# Minibinder design against a molluscan reverse transcriptase RNase H-like domain-containing protein

Target sequence: MTKKGKPNRLEWSESAEHAFQSLKQALVKFPILKLPDIGQMFILQTDASNRGIGAVLLQHSGNEKLPVAYAGRKLKESEQNYATIEKECLAIIWAVSKFQRYLYGAEFLLETDHKPLIYLHQAKVNNARLMRWALSLQPYRFRLMSIKGKENVGADSLSRI

Starting binder, 63 residues: MKKLVKKKGYSVRFSDDDGSTMYFFAFKDIEKAKEYAKELYEFYTKKGYKMNEPKFDYVEYLN

Modelled complex:
Amino acid sequence: MTKKGKPNRLEWSESAEHAFQSLKQALVKFPILKLPDIGQMFILQTDASNRGIGAVLLQHSGNEKLPVAYAGRKLKESEQNYATIEKECLAIIWAVSKFQRYLYGAEFLLETDHKPLIYLHQAKVNNARLMRWALSLQPYRFRLMSIKGKENVGADSLSRI
Amino acid sequence: MKKLVKKKGYSVRFSDDDGSTMYFFAFKDIEKAKEYAKELYEFYTKKGYKMNEPKFDYVEYLN
Repeated sequence: MTKKGKPNRLEWSESAEHAFQSLKQALVKFPILKLPDIGQMFILQTDASNRGIGAVLLQHSGNEKLPVAYAGRKLKESEQNYATIEKECLAIIWAVSKFQRYLYGAEFLLETDHKPLIYLHQAKVNNARLMRWALSLQPYRFRLMSIKGKENVGADSLSRI
Repeated sequence: MKKLVKKKGYSVRFSDDDGSTMYFFAFKDIEKAKEYAKELYEFYTKKGYKMNEPKFDYVEYLN
């Protein structure tokens, strides 16, 4: 009989919510923002948590990446039951759709962990939902860049709404 | 080299029937924010999204 566990630790806490609110306040207090320039390459960052998904759209301004827009939503009740890697796939699919105005028709840089897309391509043959997600990405051209969690603070923060 | 200065302005916030919220920032005056909001609202509704009326927030940003 396998040890099927209750979580060894809580994924979500009052202190985690407080830290999220503090991070949101810090981001609002010192934003470095730019208006979108349709003629330049966009950069999309995505992340997911147990309760939400988030994305940041950026562009270069000189040697810096500056945010252009943010997006976030809470996971639906059914989505909260997805595996962690499926939630990460959902964040990508959702973010690309929400920023379609900027991302369709030209190559963009997708900054996230590459494991979700590898998983998506492998698992879609056995799952109609994952197949629909994979098909929804088909019209887009992007390059995938893995980034460290600390470099993805904006998207991570928005995923923890 | 540009020296960053704290500026005051507006952001545009959208919510849709999917529960998503999008934030667009760094408008210097409310009329430019309204113009941009109208363009986005028309784009998303033409694509079939049901959108709440856009909200405008006062923000401080670096420029």

All structures and binding outcomes here are computed predictions, with no experimental measurement behind them.

## 1. D16N+Y61F

As a result of D16N+Y61F in the binder, much predicted affinity is lost, and the starting design remains the current lead. Binder D16 forms a salt bridge with target K98, while Y61 only grazes target P31 and L33. The mutant has no reliable pose. Losing the charge is a plausible cause, but neither change is tested alone.

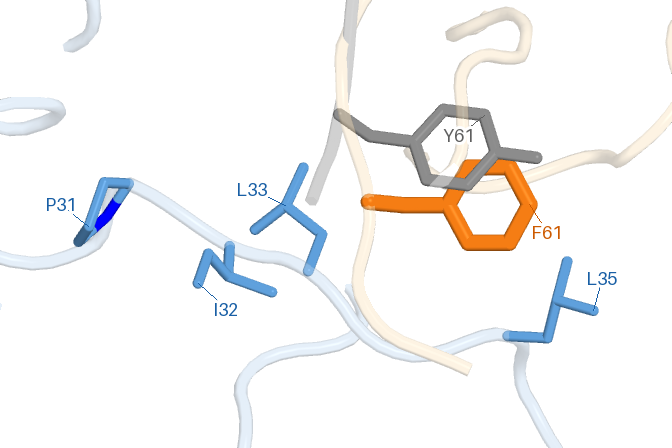
Y61F near target P31, I32, L33 and L35, with the old side chain gray, the new one orange and target residues blue. In every panel, a dashed line is a polar contact in that particular model; some don't hold up in repeat predictions, and the text doesn't count them.

## 2. G19N+K47L

Predicted affinity with G19N+K47L stays about level with the current lead. Binder position 19 skims target G72 and R73 as either residue. L47 packs against target Q100, which K47 hardly reaches, but this brings no evident benefit and neither change is kept.

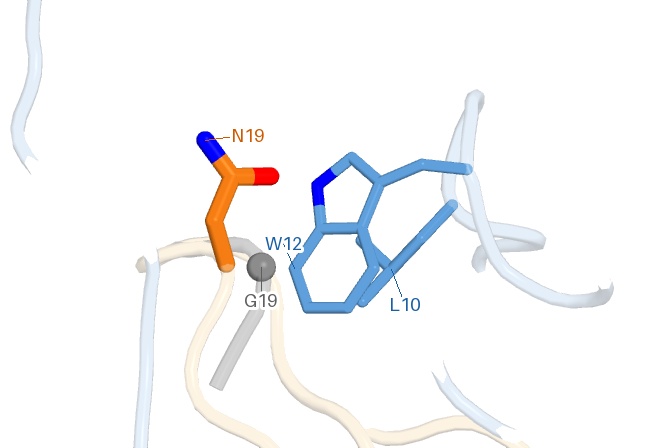
G19N with target L10 and W12, the old binder overlaid on the new pose.

## 3. D18F+L62I

Carrying D18F+L62I, the binder is predicted to bind far worse than the current lead, and both changes are dropped. Binder D18 makes salt bridges with target R73, K76 and K98, which phenylalanine cannot do. L62 has only glancing contact with target P31 and I32. No dependable pose emerges, and the lost charge is the likelier explanation.

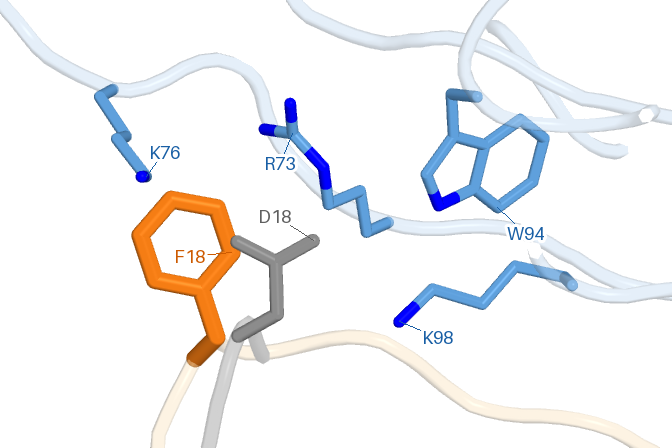
D18F with target R73, K76, W94 and K98, the mutant overlaid on the earlier pose.

## 4. S20N

The target is expected to bind the S20N mutant less readily than the current lead, so serine stays. Binder S20 hydrogen-bonds to target W94 and packs against W94 and K98. Asparagine is also polar, but may be too bulky here; the mutant's pose is too uncertain to tell.

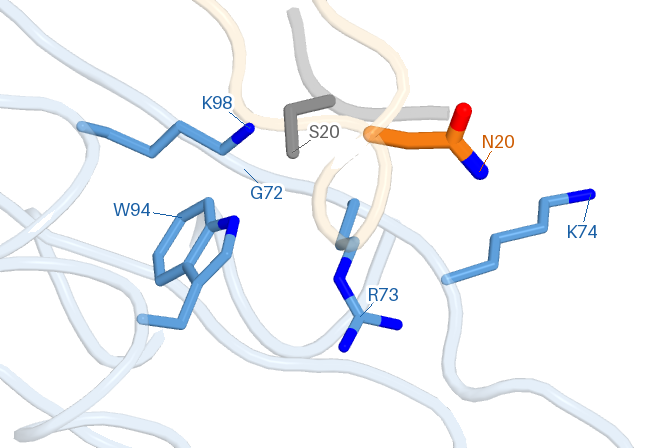
S20N with target G72, R73, K74, W94 and K98, the mutant overlaid on the earlier pose.

## 5. Y44D

Y44D decreases the binder's predicted affinity and is discarded. From the binder's first helix, Y44 hydrogen-bonds to the backbone of target K98. Aspartate makes no lasting contact, probably because it is too short. Binder Y49 also loses its hydrogen bond to target S97.

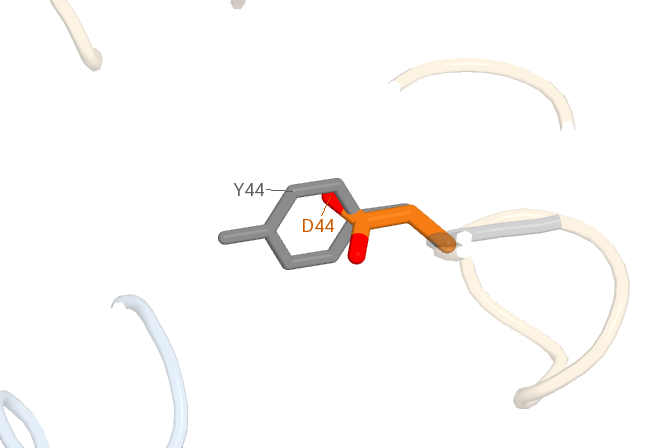
Y44D, with the old binder overlaid on the new pose and no target residue near enough to draw.

## 6. D18Y

Against the current lead, D18Y is predicted to give a far poorer binder and is rejected. As with phenylalanine, no reliable pose replaces the salt bridges to target R73, K76 and K98. This change stands alone, supporting the inference that the basic patch favors a small acidic residue over an aromatic ring.

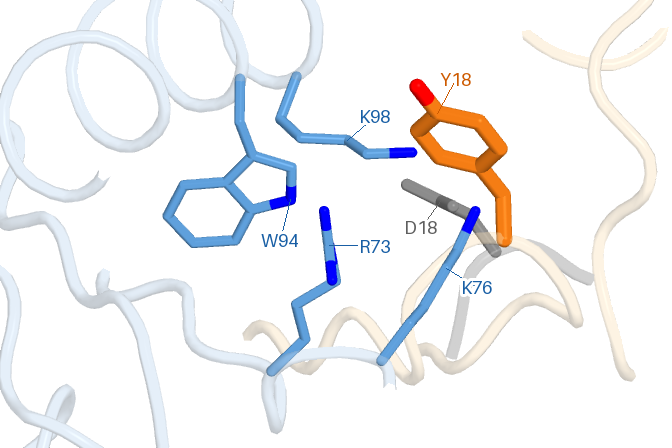
D18Y with target R73, K76, W94 and K98, the mutant overlaid on the earlier pose.

## 7. Y36E+N52S

With Y36E+N52S, predicted affinity is gained, and this mutant becomes the current lead. Binder position 36 trades packing on target P36 for a salt bridge with R101, keeping its hydrogen bond to Y102. S52 brushes target L10 and W12, where N52 had no stable contact.

Binder F24 and Y44 gain packing on target F99 and K98 respectively, and F25 gains a backbone hydrogen bond with target V68. Binder Y49 loses its bond to target S97. The new charge pairing may help, but the two changes cannot be separated.

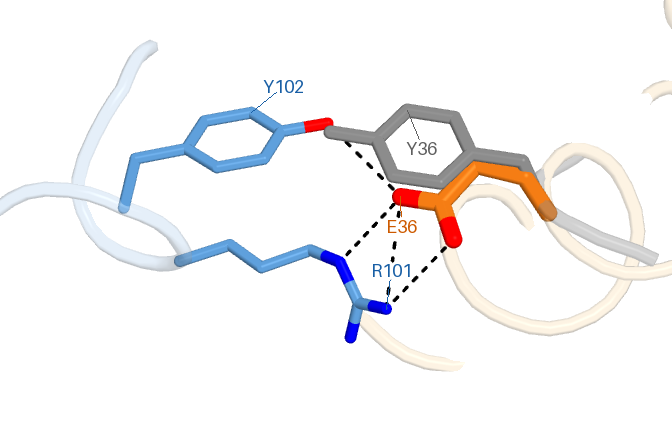
Y36E with target R101 and Y102, the old binder overlaid on the new pose.

## 8. F25Y+A26I+E53V

Computed affinity for F25Y+A26I+E53V declines from the current lead, which stands. On the binder's second strand, F25 packs against target L27, L33, V68 and Y70 and pairs with the V68 backbone. Y25 retains only L27, and binder Y49 loses a hydrogen bond to target K98. I26 and V53 tighten light contacts with target L35 and R9 respectively. The added hydroxyl may suit this hydrophobic patch poorly, though it is not tested alone.

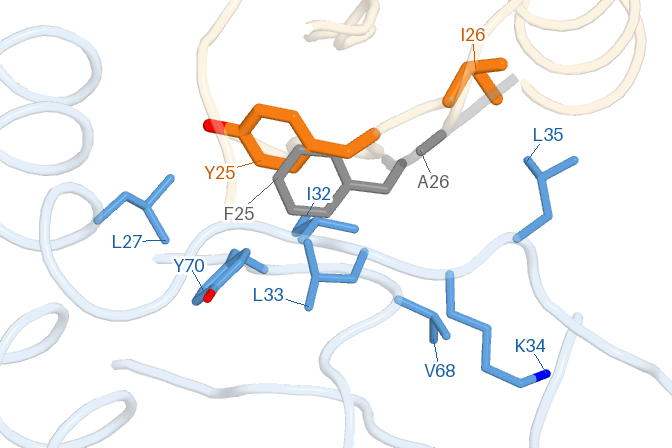
F25Y+A26I with target L27, I32, L33, K34, L35, V68 and Y70.

## 9. F25M

Carrying F25M, the binder is predicted to bind better and takes over as the current lead. M25 keeps target L33 and V68, including the backbone bond, and exchanges L27 and Y70 for K34, L35 and P36. A flexible nonpolar chain seems to fit this surface better than a ring.

Binder K6, Y23 and K50 gain packing on target I32, L33 and L10 respectively, while binder E36 loses its hydrogen bond to target Y102.

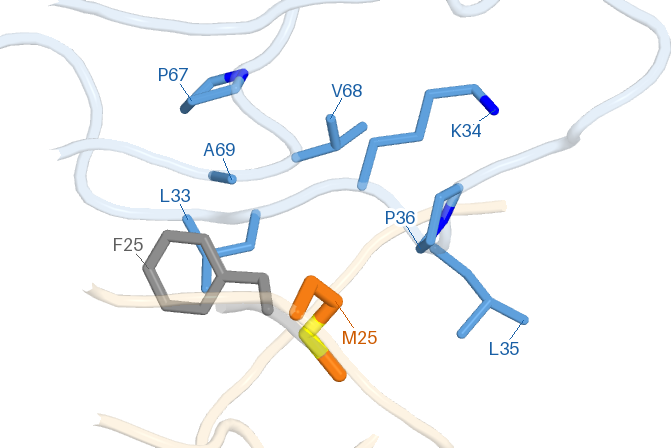
F25M with target L33, K34, L35, P36, P67, V68 and A69.

## 10. Y23V+E60Q+L62E

The target is expected to bind Y23V+E60Q+L62E more readily, making this mutant the current lead. Binder V23 keeps its packing on target F20 and Y70 and its backbone bond with Y70, but gives up L33. Q60 turns a faint contact into a backbone bond with target L33.

Binder E62 preserves leucine's packing on target I32 and L66 and backbone bond with L33, adding hydrogen bonds to S61 and the L35 backbone. Binder K6 leaves target I32. Firmer pairing at the binder's C-terminus may explain the gain, although no change is isolated.

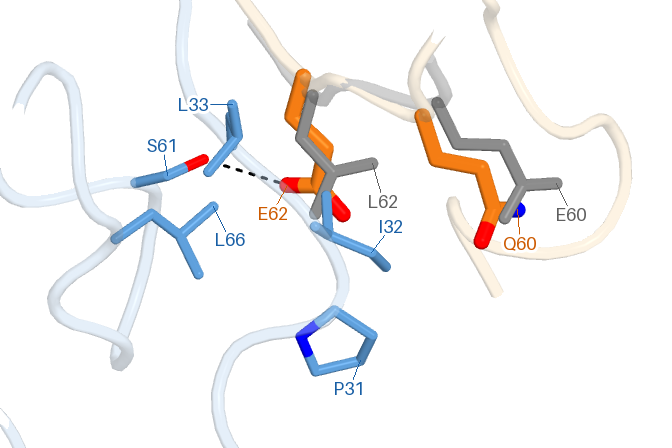
L62E+E60Q with target P31, I32, L33, S61 and L66.

## 11. K3A+F24M

K3A+F24M lowers predicted affinity and is not kept. Binder position 3 has no persistent target contact either way. F24 packs against target A69, F99 and Y102, whereas M24 retains only A69. The lost aromatic packing is the likely cost.

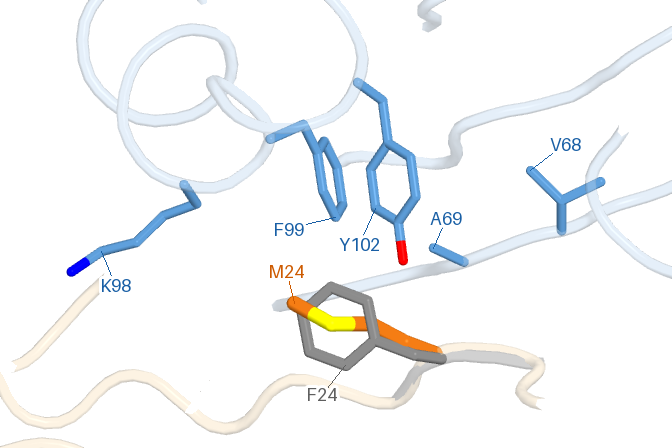
F24M with target V68, A69, K98, F99 and Y102.

## 12. F43L

Against the current lead, F43L is predicted to leave binding about unchanged, and F43 stays. Leucine keeps the packing on target R101 but loses Q100, suggesting that this helix position tolerates a smaller hydrophobic residue.

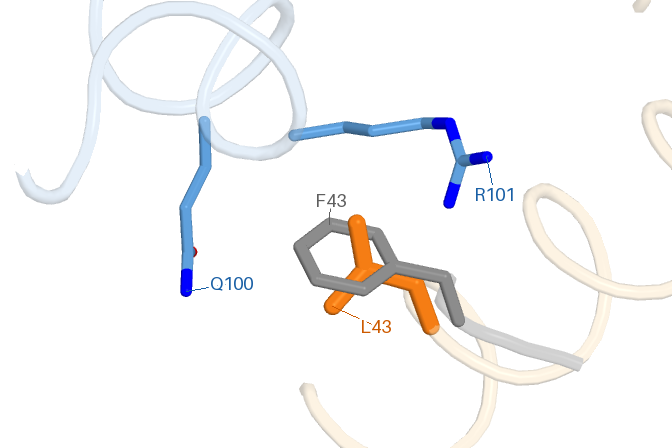
F43L with target Q100 and R101.

## 13. Y41S+E62P

As a result of Y41S+E62P, predicted affinity is lost, and the current lead holds. Binder S41 loses tyrosine's packing on target R9, and P62 retains none of glutamate's contacts. Binder Q60 also loses its backbone bond with target L33, while Y61 shifts from target L35 to I32. Proline lacks a backbone NH and probably disrupts the pairing, though Y41S may contribute.

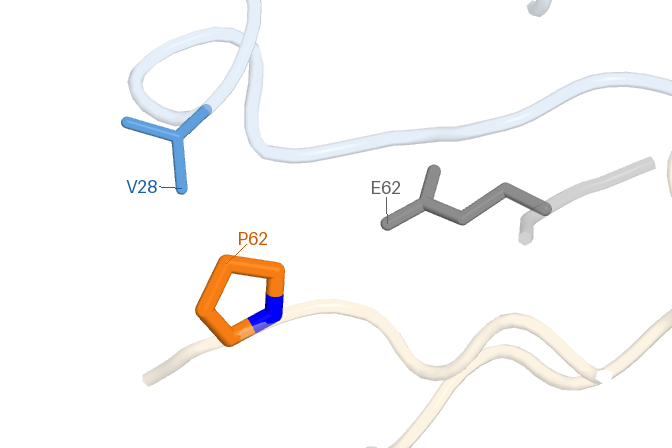
E62P with target V28, the old binder overlaid on the new pose.

## 14. F24W

Modelled affinity with F24W falls below the current lead, so phenylalanine stays. W24 still packs against target A69, F99 and Y102, and binder Y44 even gains contacts with target Q100 and R101. The contacts do not explain the decline; the larger ring may simply fit less well.

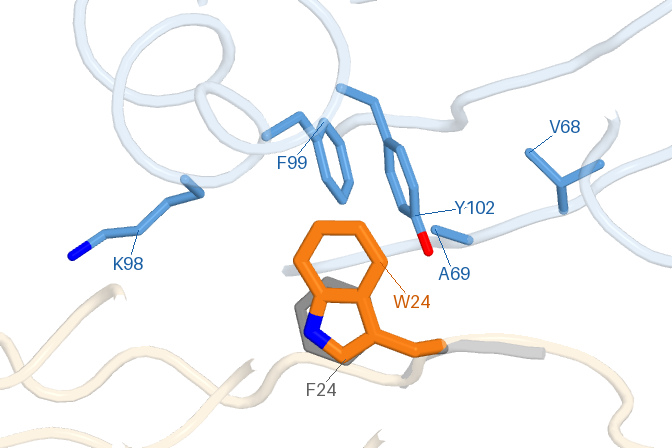
F24W with target V68, A69, K98, F99 and Y102.

## 15. R13I+E36A+S52E

Carrying R13I+E36A+S52E, the binder is predicted to bind far worse, and all three changes are dropped. Binder I13 keeps target F20 but loses W12 and the salt bridge with E17. A36 loses the bridge with target R101, and E52 loses serine's packing on target L10 and W12.

Other contacts shift too: binder D18 loses its bridge with target K76, while binder D57 gains one with target K24. With so many losses, no single change can be blamed.

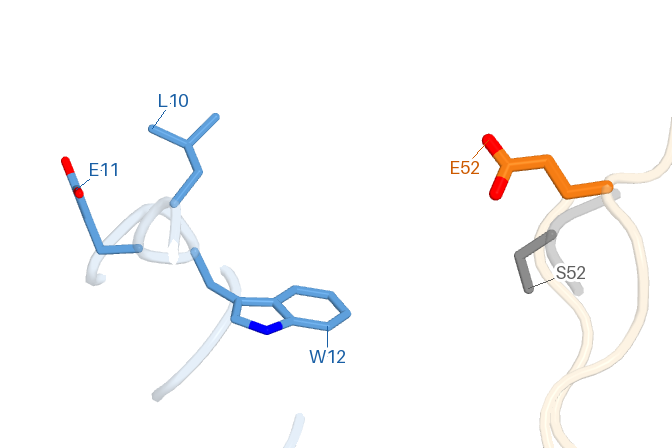
S52E with target L10, E11 and W12.

## 16. S52D+E53K

The target is expected to bind S52D+E53K far less readily than the current lead, which is retained. Binder D52 keeps target W12 but loses L10. K53 loses glutamate's packing on target R9, possibly through charge repulsion. Binder R13, T21 and Y41 lose target W12, F20 and R9 respectively, while K6 and Y61 gain target I32 and L33. Position 52 may disfavor acids, but both acidic substitutions come with other changes.

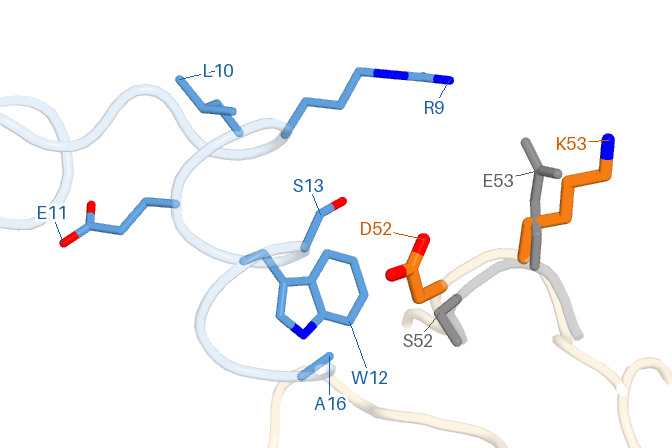
S52D+E53K with target R9, L10, E11, W12, S13 and A16.

## Final design

The best design is mutant 10, carrying Y23V+F25M+Y36E+N52S+E60Q+L62E. It is predicted to bind far better than the starting binder, with a confidently modelled interface.

Final sequence: MKKLVKKKGYSVRFSDDDGSTMVFMAFKDIEKAKEEAKELYEFYTKKGYKMSEPKFDYVQYEN

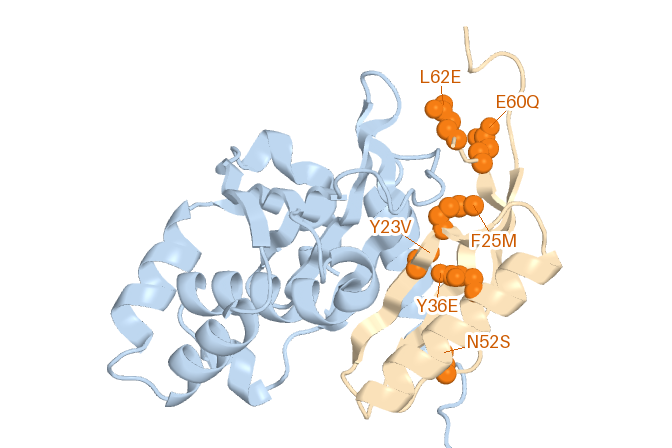
The final complex, with the target pale blue, the binder pale orange and side chains that differ from the start as orange spheres.

## What this target wants

The predictions favor backbone pairing of binder positions 21, 23 and 25 with target G72, Y70 and V68. Along this strand they prefer a small serine at 20, phenylalanine at 24 and flexible methionine at 25. Binder Q60 and E62 extend the pairing to target L33 and L35.

The target's basic residues appear to want acidic partners: binder D18 for R73, K76 and K98, D16 for K98, and E36 and E39 for R101. Binder Y44 supplies the reach to the target K98 backbone, and position 43 accepts phenylalanine or leucine. Binder R13 pairs with target E17, and S52 fits against target L10 and W12.

Single changes argue against tyrosine at binder position 18, asparagine at 20, tryptophan at 24 and aspartate at 44. Combined changes suggest, less firmly, avoiding methionine at 24, tyrosine at 25, acids at 52, lysine at 53, proline at 62 and loss of charge at 13, 16 or 36.